The target was chorismate lyase from Thermoanaerobaculum.

Target sequence: MKTMIELSPSRASWPREFSADRPLMDIVASRFGQPPRFQVVSQRFLAVAGTSPTVERLSCYLVSGKPVSLHLVRFHPGALPPWFAGSFLAGERLGALLEGQGWPRQQLAVSFFPEASGLLAHLPWESLGFSAFPAWVRRFWVGEGGQRAVRVWEILPWSLWLPSALGGAQ

Starting minibinder sequence: MKKTKKEKKEIAKAVLEYVKAAIKALPYLTPSQRRKLIKQMYETVEDHPMSEEAREKLKKIIKEAEK

This is the structural model for those sequences.
């Protein structure tokens, strides 16, 4: 684990908005003072013998051309309304599809990840051109009628999301 | 490891499930979104191990749905 020389925050010390049932786009816009641009990094269908078929998407938000968050989304397309699944598969932002649906972010949790682990460990982090970890990770489910249909990880690189109170000029 | 004949059949079945779900979604999409999704379906069929018979059958299903 890399320790930042200037800061030694507790792993439990994250911005309060991370725990809120609030769209990440709004959190990013508030933190960085401008709306981010959405970009799909990769999307693939995972078909492994003996397991349920799963769509997996890695995406990011960009501010001034630089990634500030990464998002992993997994779901089985048949578990969602066809319009939702289809729009998502065609590249639409998850947050945009969730607008107006009233699907709460279920089991919302925030954890500190010093490095990619679990499901996150197999993703091609090195090819992204920046260090995503250590990070705060928001995790939750969404789905119609309280169904846990879509699993979401929102990865918030620690170096970009730490309070900048000491450097108030920035 | 190399995929067995049984594993290839299971993978083809999973790809079919995806293709069916994607086709079911097509009426809800804009023309641009439809083109993207159709392209993704063909890519998925090409990118997964399966028999050539299964691959051809899946391509036929996608082609019929384009109409």
């Amino acid at each position: 684990m890399k320790t930042m020389i200037e800061l030694s925050p507790s792993r439990a010390s994250w911005p309060r908005e991370f725990s809120a049932d609030r769209p990440l786009m709004d959190i990013v816009a508030s933190r960085f003072g401008q709306p981010p641009r959405f970009q799909v990094v990769s999307q693939r269908f995972l078909a492994v013998a003996g397991t349920s078929p799963t769509v997996e998407r890695l995406s990011c938000y960009l501010v001034s051309g630089k990634p500030v968050s990464l998002h992993l989304v997994r779901f089985h397309p048949g578990a969602l309304p066809p319009w939702f699944a289809g729009s998502f598969l065609a590249g639409e932002r998850l947050g945009a599809l969730l607008e107006g649906q009233g699907w709460p972010r279920q089991q919302l949790a925030v954890s500190f990840f010093p490095e990619a682990s679990g499901l996150l460990a197999h993703l091609p982090w090195e090819s992204l051109g920046f260090s995503a970890f250590p990070a705060w990770v928001r995790r939750f489910w969404v789905g119609e009628g309280g169904q846990r249909a879509v699993r979401v990880w929102e990865i918030l690189p620690w170096s970009l999301w730490l309070p900048s109170a000491l450097g108030g000029a920035q | 490891m190399k995929k067995t004949k049984k594993e290839k059949k299971e993978i083809a079945k999973a790809v079919l499930e995806y293709v069916k779900a994607a086709i079911k979604a097509l009426p809800y999409l804009t023309p641009s979104q439809r083109r993207k999704l159709i392209k993704q379906m063909y890519e998925t069929v090409e990118d997964h191990p399966m028999s050539e018979e299964a691959r051809e059958k899946l391509k036929k299903i996608i082609k019929e749905a384009e109409k």

All structures and effects described here were computed rather than measured, each effect reflecting how a predicted interface was rated.

The first mutant carried leucine in place of Ala25, a residue of the binder's first helix that rested against target Pro82. Predicted binding was greatly reduced. The mutant could not be placed on the target with confidence, which suggested that a space suited to a methyl group could not take a larger, branched side chain.

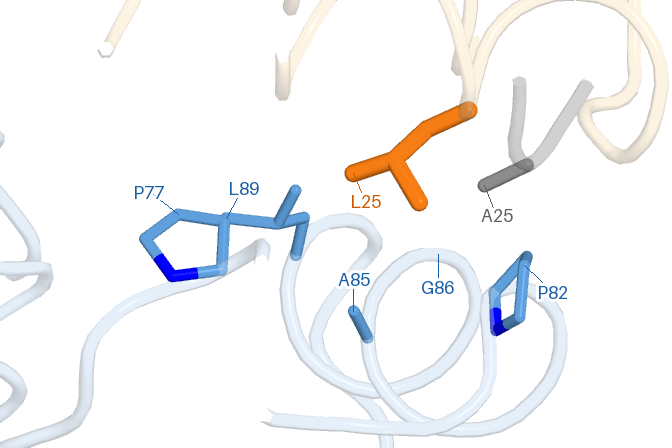
Leucine in place of binder Ala25, with the old side chain gray, the new one orange, and target residues including Pro82, Ala85 and Gly86 blue. The close-ups each come from a single predicted structure, whose polar contacts are dashed; the text goes by what most predictions agree on, which may be fewer bonds.

Aspartate was next put in place of Tyr18, whose ring reached from the first helix to target Phe45 and Leu89. The mutation sharply reduced predicted binding, and no reliable complex emerged. A short, charged side chain was probably unable to cover these nonpolar residues and costly to bury beside them.

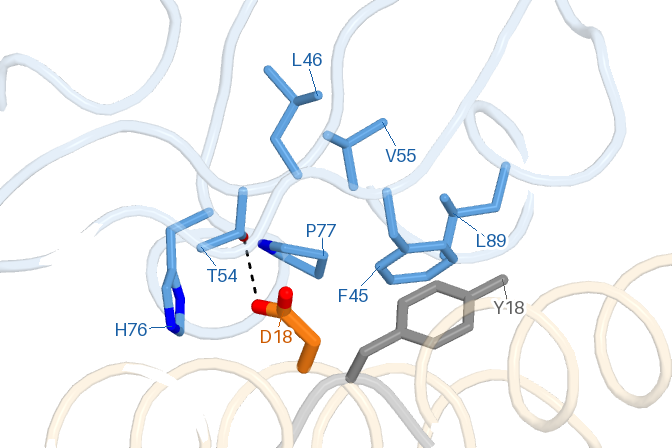
Aspartate in place of binder Tyr18, shown with target Phe45, Val55, Pro77 and Leu89.

A double mutant had phenylalanine in place of both Leu29 and Lys36. Leu29, in the loop between the binder's helices, had lain against target Gly86 and Ser87, while Lys36, in the second helix, had only grazed target Ala90. Predicted binding was severely reduced, and the binder's position became uncertain. Crowding by a rigid ring in the loop was plausible, but the two mutations could not be judged separately.

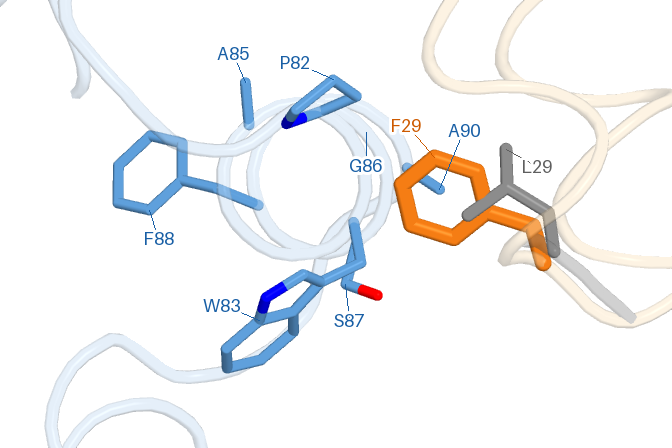
Phenylalanine in place of binder Leu29, overlaid on the earlier design's pose near target Trp83, Gly86 and Ser87.

Still on the starting design, valine was tried in place of Thr44, a second-helix residue touching target Phe45. Predicted binding improved, and this mutant became the current lead. Valine met the same ring, although binder Leu29 lost contact with target Ser87. Valine resembles threonine in shape but has a methyl for the hydroxyl, so the gain probably came from giving the aromatic ring a wholly nonpolar neighbour.

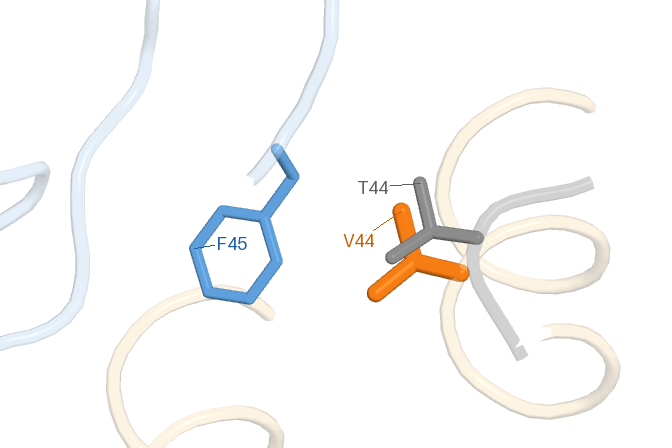
Valine in place of binder Thr44, beside target Phe45.

The next mutation was leucine in place of Ala14, which faced target Pro53 from the first helix. It improved predicted binding and was carried forward. Leucine reached target Ala47 as well as Pro53, and binder Tyr18 gained a contact with target Val55. The longer side chain apparently filled nonpolar space that alanine had left empty.

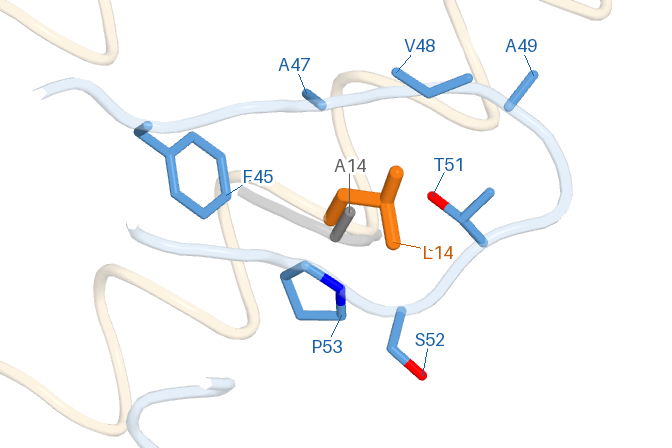
Leucine in place of binder Ala14, among target Phe45, Ala47, Val48, Ser52 and Pro53.

Two first-helix mutations followed together, phenylalanine in place of Tyr18 and isoleucine in place of Ala21. The tyrosine had touched target Phe45, Val55 and Leu89, and the alanine target Pro77. With this pair predicted binding was improved, and both joined the current lead. Phe18 kept target Phe45 and Leu89 but not Val55, while Ile21 covered target Pro77 and Gly78. Removing a hydroxyl from a nonpolar site, enlarging the packing surface, or both could have been responsible.

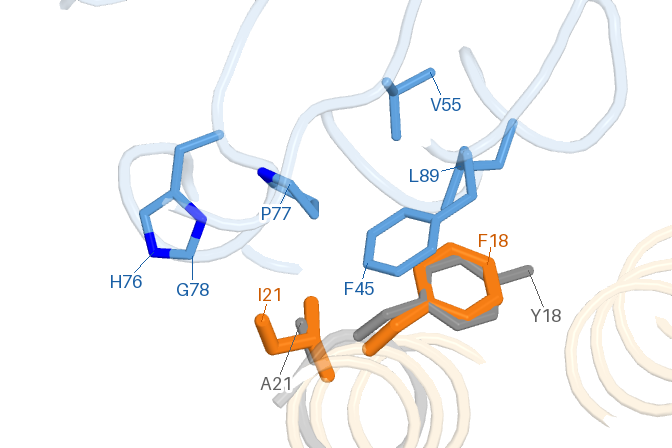
Phenylalanine and isoleucine in place of binder Tyr18 and Ala21, with target Phe45, Val55, Pro77, Gly78 and Leu89.

Glutamine in place of Leu29 was combined with arginine in place of Val44. The loop leucine had contacted target Gly86, and the valine target Phe45. Predicted binding was reduced, and neither was kept. Gln29 stayed on target Gly86 and hydrogen-bonded to the side chain and backbone of Ser87, and binder Leu37 also reached Gly86. Arg44 still met target Phe45, but binder His48 lost its hydrogen bond to that residue's backbone. The new polar bonds may not have repaid the loss of two hydrophobic side chains.

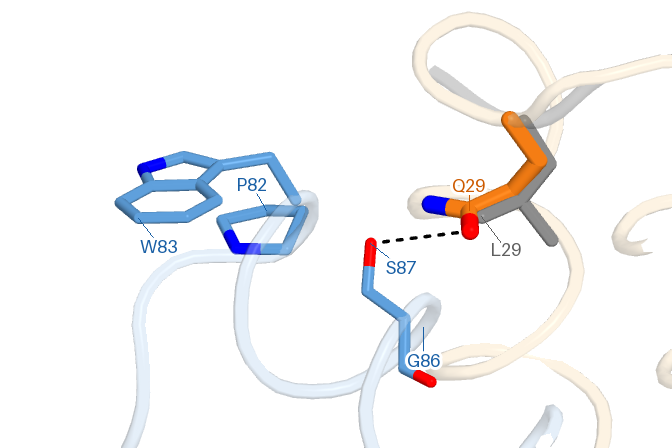
Glutamine in place of binder Leu29, near target Pro82, Trp83, Gly86 and Ser87.

Another mutant paired isoleucine in place of Leu14 with aspartate in place of Gln33. Leu14 had spanned target Ala47 and Pro53, and Gln33, early in the second helix, had touched target Ala90. A large reduction in predicted binding followed. The contacts did not explain it, since all of these persisted and Ile14 added target Phe45. Branching close to the helix backbone or the new negative charge might have been the cause.

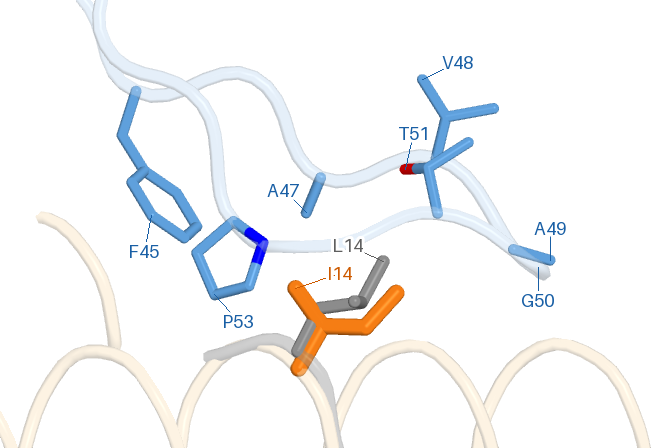
Isoleucine in place of binder Leu14, with target Phe45, Ala47 and Pro53.

Asparagine was then put in place of Lys13, a first-helix residue with no lasting contact with the target. Predicted binding was essentially unchanged, and the current lead kept its lysine. Asparagine found no consistent partner either, as expected of a position outside the interface.

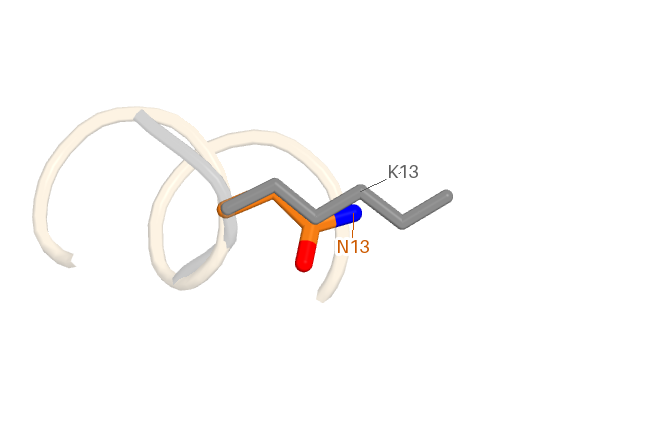
Asparagine in place of binder Lys13, with no target residue near enough to be drawn.

In the second helix, valine was tried in place of Gln40, which hydrogen-bonded to target Gln43 and to the backbone of target Leu89. This left predicted binding about the same, and the mutation was not retained. Valine made neither bond and merely brushed both residues. The bonds perhaps contributed little overall, as often happens where water can satisfy the same groups.

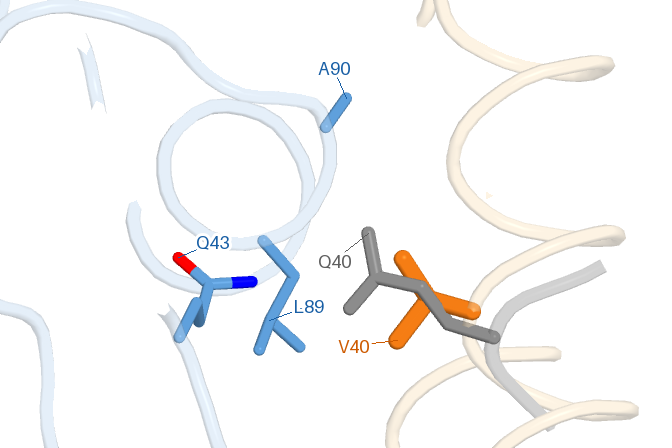
Valine in place of binder Gln40, opposite target Gln43, Leu89 and Ala90.

Phenylalanine in place of Leu29 was next coupled with asparagine in place of Gln33. The original residues had rested on target Gly86 and Ala90, respectively. Predicted binding was greatly reduced, with no dependable placement of the binder. Both mutants containing Phe29 had now behaved this way, which cast suspicion on the ring, although it had not been tested alone.

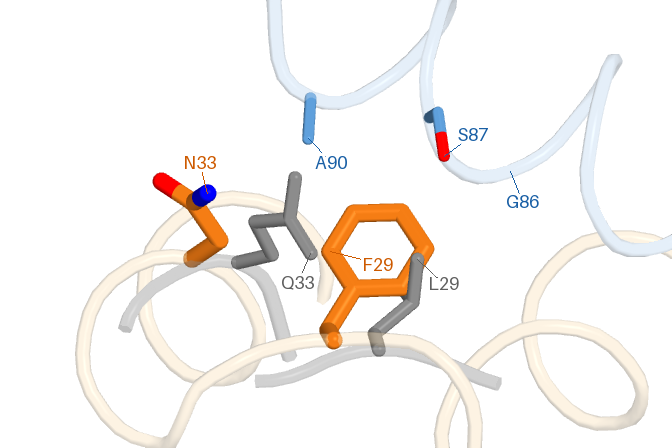
Phenylalanine and asparagine in place of binder Leu29 and Gln33, with target Gly86, Ser87 and Ala90.

In the loop after the second helix, glutamine was put in place of His48. The histidine had lain against target Phe45 and Ala47 and hydrogen-bonded to the Phe45 backbone. Predicted binding was improved, making this mutant the current lead. Gln48 kept only the packing against Phe45. Elsewhere, binder Leu14 gained target Ser52 and binder Phe18 gained target Pro53, while binder Glu10 left target Ala49. The local contacts offered no clear reason for the gain, but replacing the ring with a flexible side chain may have let the first helix settle more favorably.

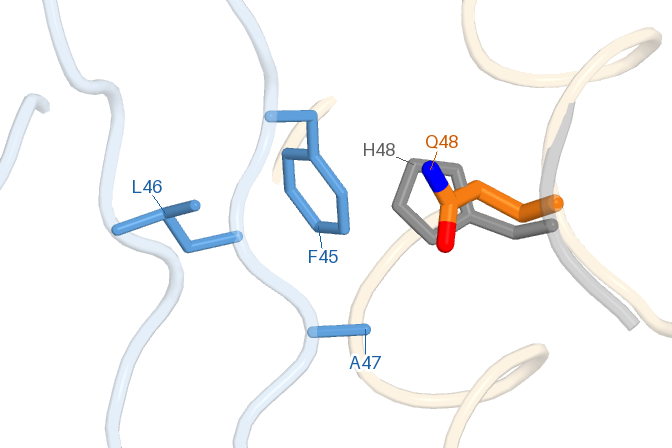
Glutamine in place of binder His48, alongside target Phe45, Leu46 and Ala47.

Tryptophan was then tried in place of Phe18, which by now touched target Phe45, Pro53, Val55 and Leu89. The mutation reduced predicted binding and was set aside. The indole reached target Pro77 and lost Val55, keeping the other partners. This hydrophobic site seemed to fit a single ring better than a fused pair.

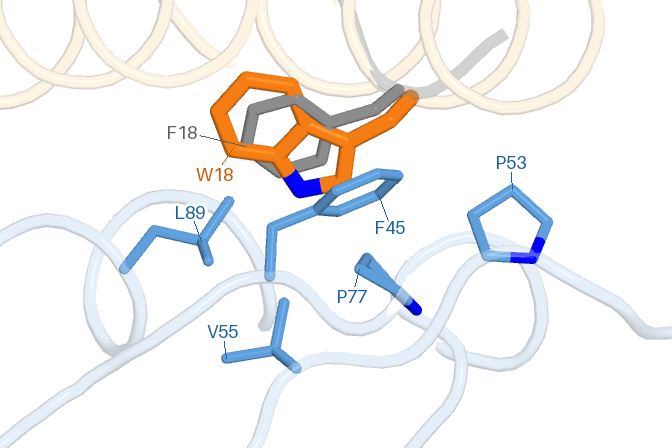
Tryptophan in place of binder Phe18, among target Phe45, Pro53, Val55, Pro77 and Leu89.

A single mutant carried methionine in place of Leu29, the loop residue then lying on target Gly86 and Ser87. Predicted binding was reduced. Methionine touched the same residues, so the contacts alone gave no explanation. Leucine's compact, branched shape may have matched this surface better than a flexible chain.

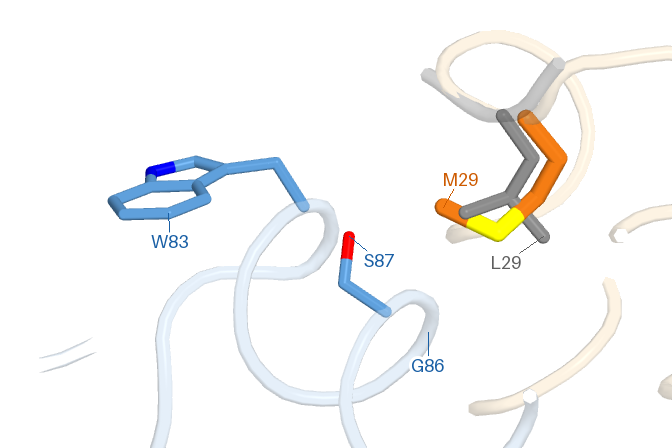
Methionine in place of binder Leu29, near target Trp83, Gly86 and Ser87.

On the first helix, tyrosine was introduced in place of Glu17, which leaned on target Pro53. The result was a steep reduction in predicted binding. Tyr17 touched target Pro53 and Gly78, and binder Glu10 regained target Ala49. However, binder Leu14, Val15 and Phe18 parted from target Ser52, Phe45 and Pro53, respectively. The bulky ring probably shifted the helix, gaining contact at its neighbours' expense.

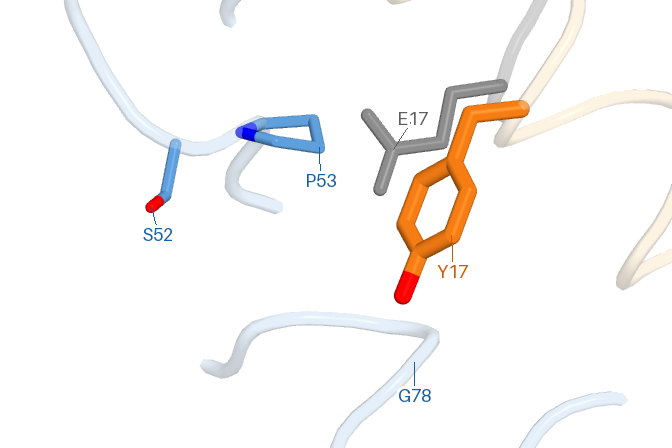
Tyrosine in place of binder Glu17, with target Ser52, Pro53 and Gly78.

Valine was put in place of Leu37, a second-helix residue set against target Leu89. Predicted binding was practically unchanged, and the current lead stood. Valine kept that contact and added target Ala90, suggesting that a smaller aliphatic side chain could serve about as well here.

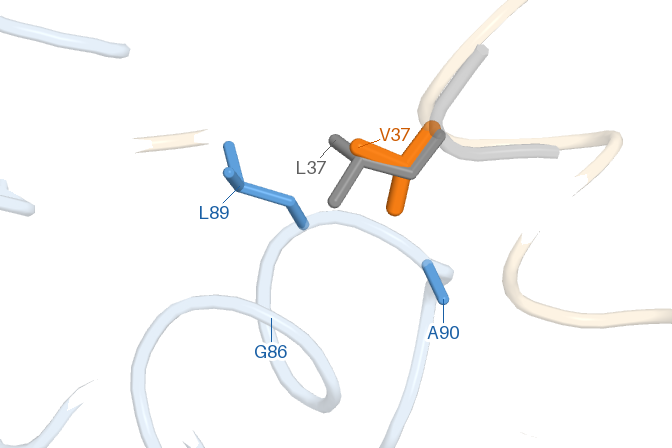
Valine in place of binder Leu37, facing target Gly86, Leu89 and Ala90.

The best design overall carried leucine in place of Ala14, phenylalanine in place of Tyr18, isoleucine in place of Ala21, valine in place of Thr44 and glutamine in place of His48. Its predicted binding was greatly improved over the start, and its interface was modelled with confidence.

Final minibinder sequence: MKKTKKEKKEIAKLVLEFVKIAIKALPYLTPSQRRKLIKQMYEVVEDQPMSEEAREKLKKIIKEAEK

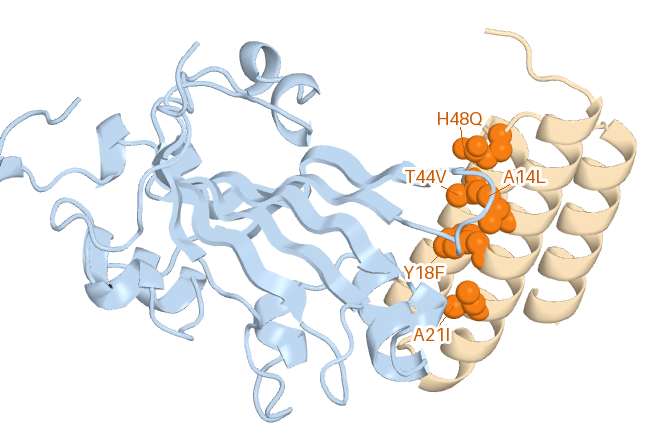
The whole final complex, with the target pale blue, the binder pale orange, and side chains that differ from the start as orange spheres.

The predictions favored a binder that covered the target's nonpolar surface around Phe45, Ala47, Pro53, Val55, Pro77 and Leu89 with hydrophobic side chains of closely matched size. On the binder's first helix, this meant leucine at 14 against target Ala47, Val48 and Ser52, and a single aromatic ring at 18 among target Phe45, Pro53, Val55 and Leu89. Isoleucine at 21, over target Pro77 and Gly78, was favored together with that phenylalanine. Target Phe45 was further enclosed by binder Val15, a small nonpolar residue at 44 and glutamine rather than histidine at 48. In the loop between the helices, leucine remained the preferred residue at 29, against target Gly86 and Ser87. Binder Ile11 on target Ala47 and binder Tyr28 on target Pro82 and Trp83 extended the interface but were never varied. Binder positions 13, 37 and 40 each tolerated the one mutation tried.

The predictions disfavored added bulk at binder positions 17 and 25, aspartate or tryptophan at 18, and methionine at 29. Phenylalanine or glutamine at 29, isoleucine at 14, aspartate or asparagine at 33, phenylalanine at 36 and arginine at 44 also warranted caution, although each appeared only in double mutants. Across the series, a close nonpolar fit was a better guide to predicted binding than the gain or loss of hydrogen bonds.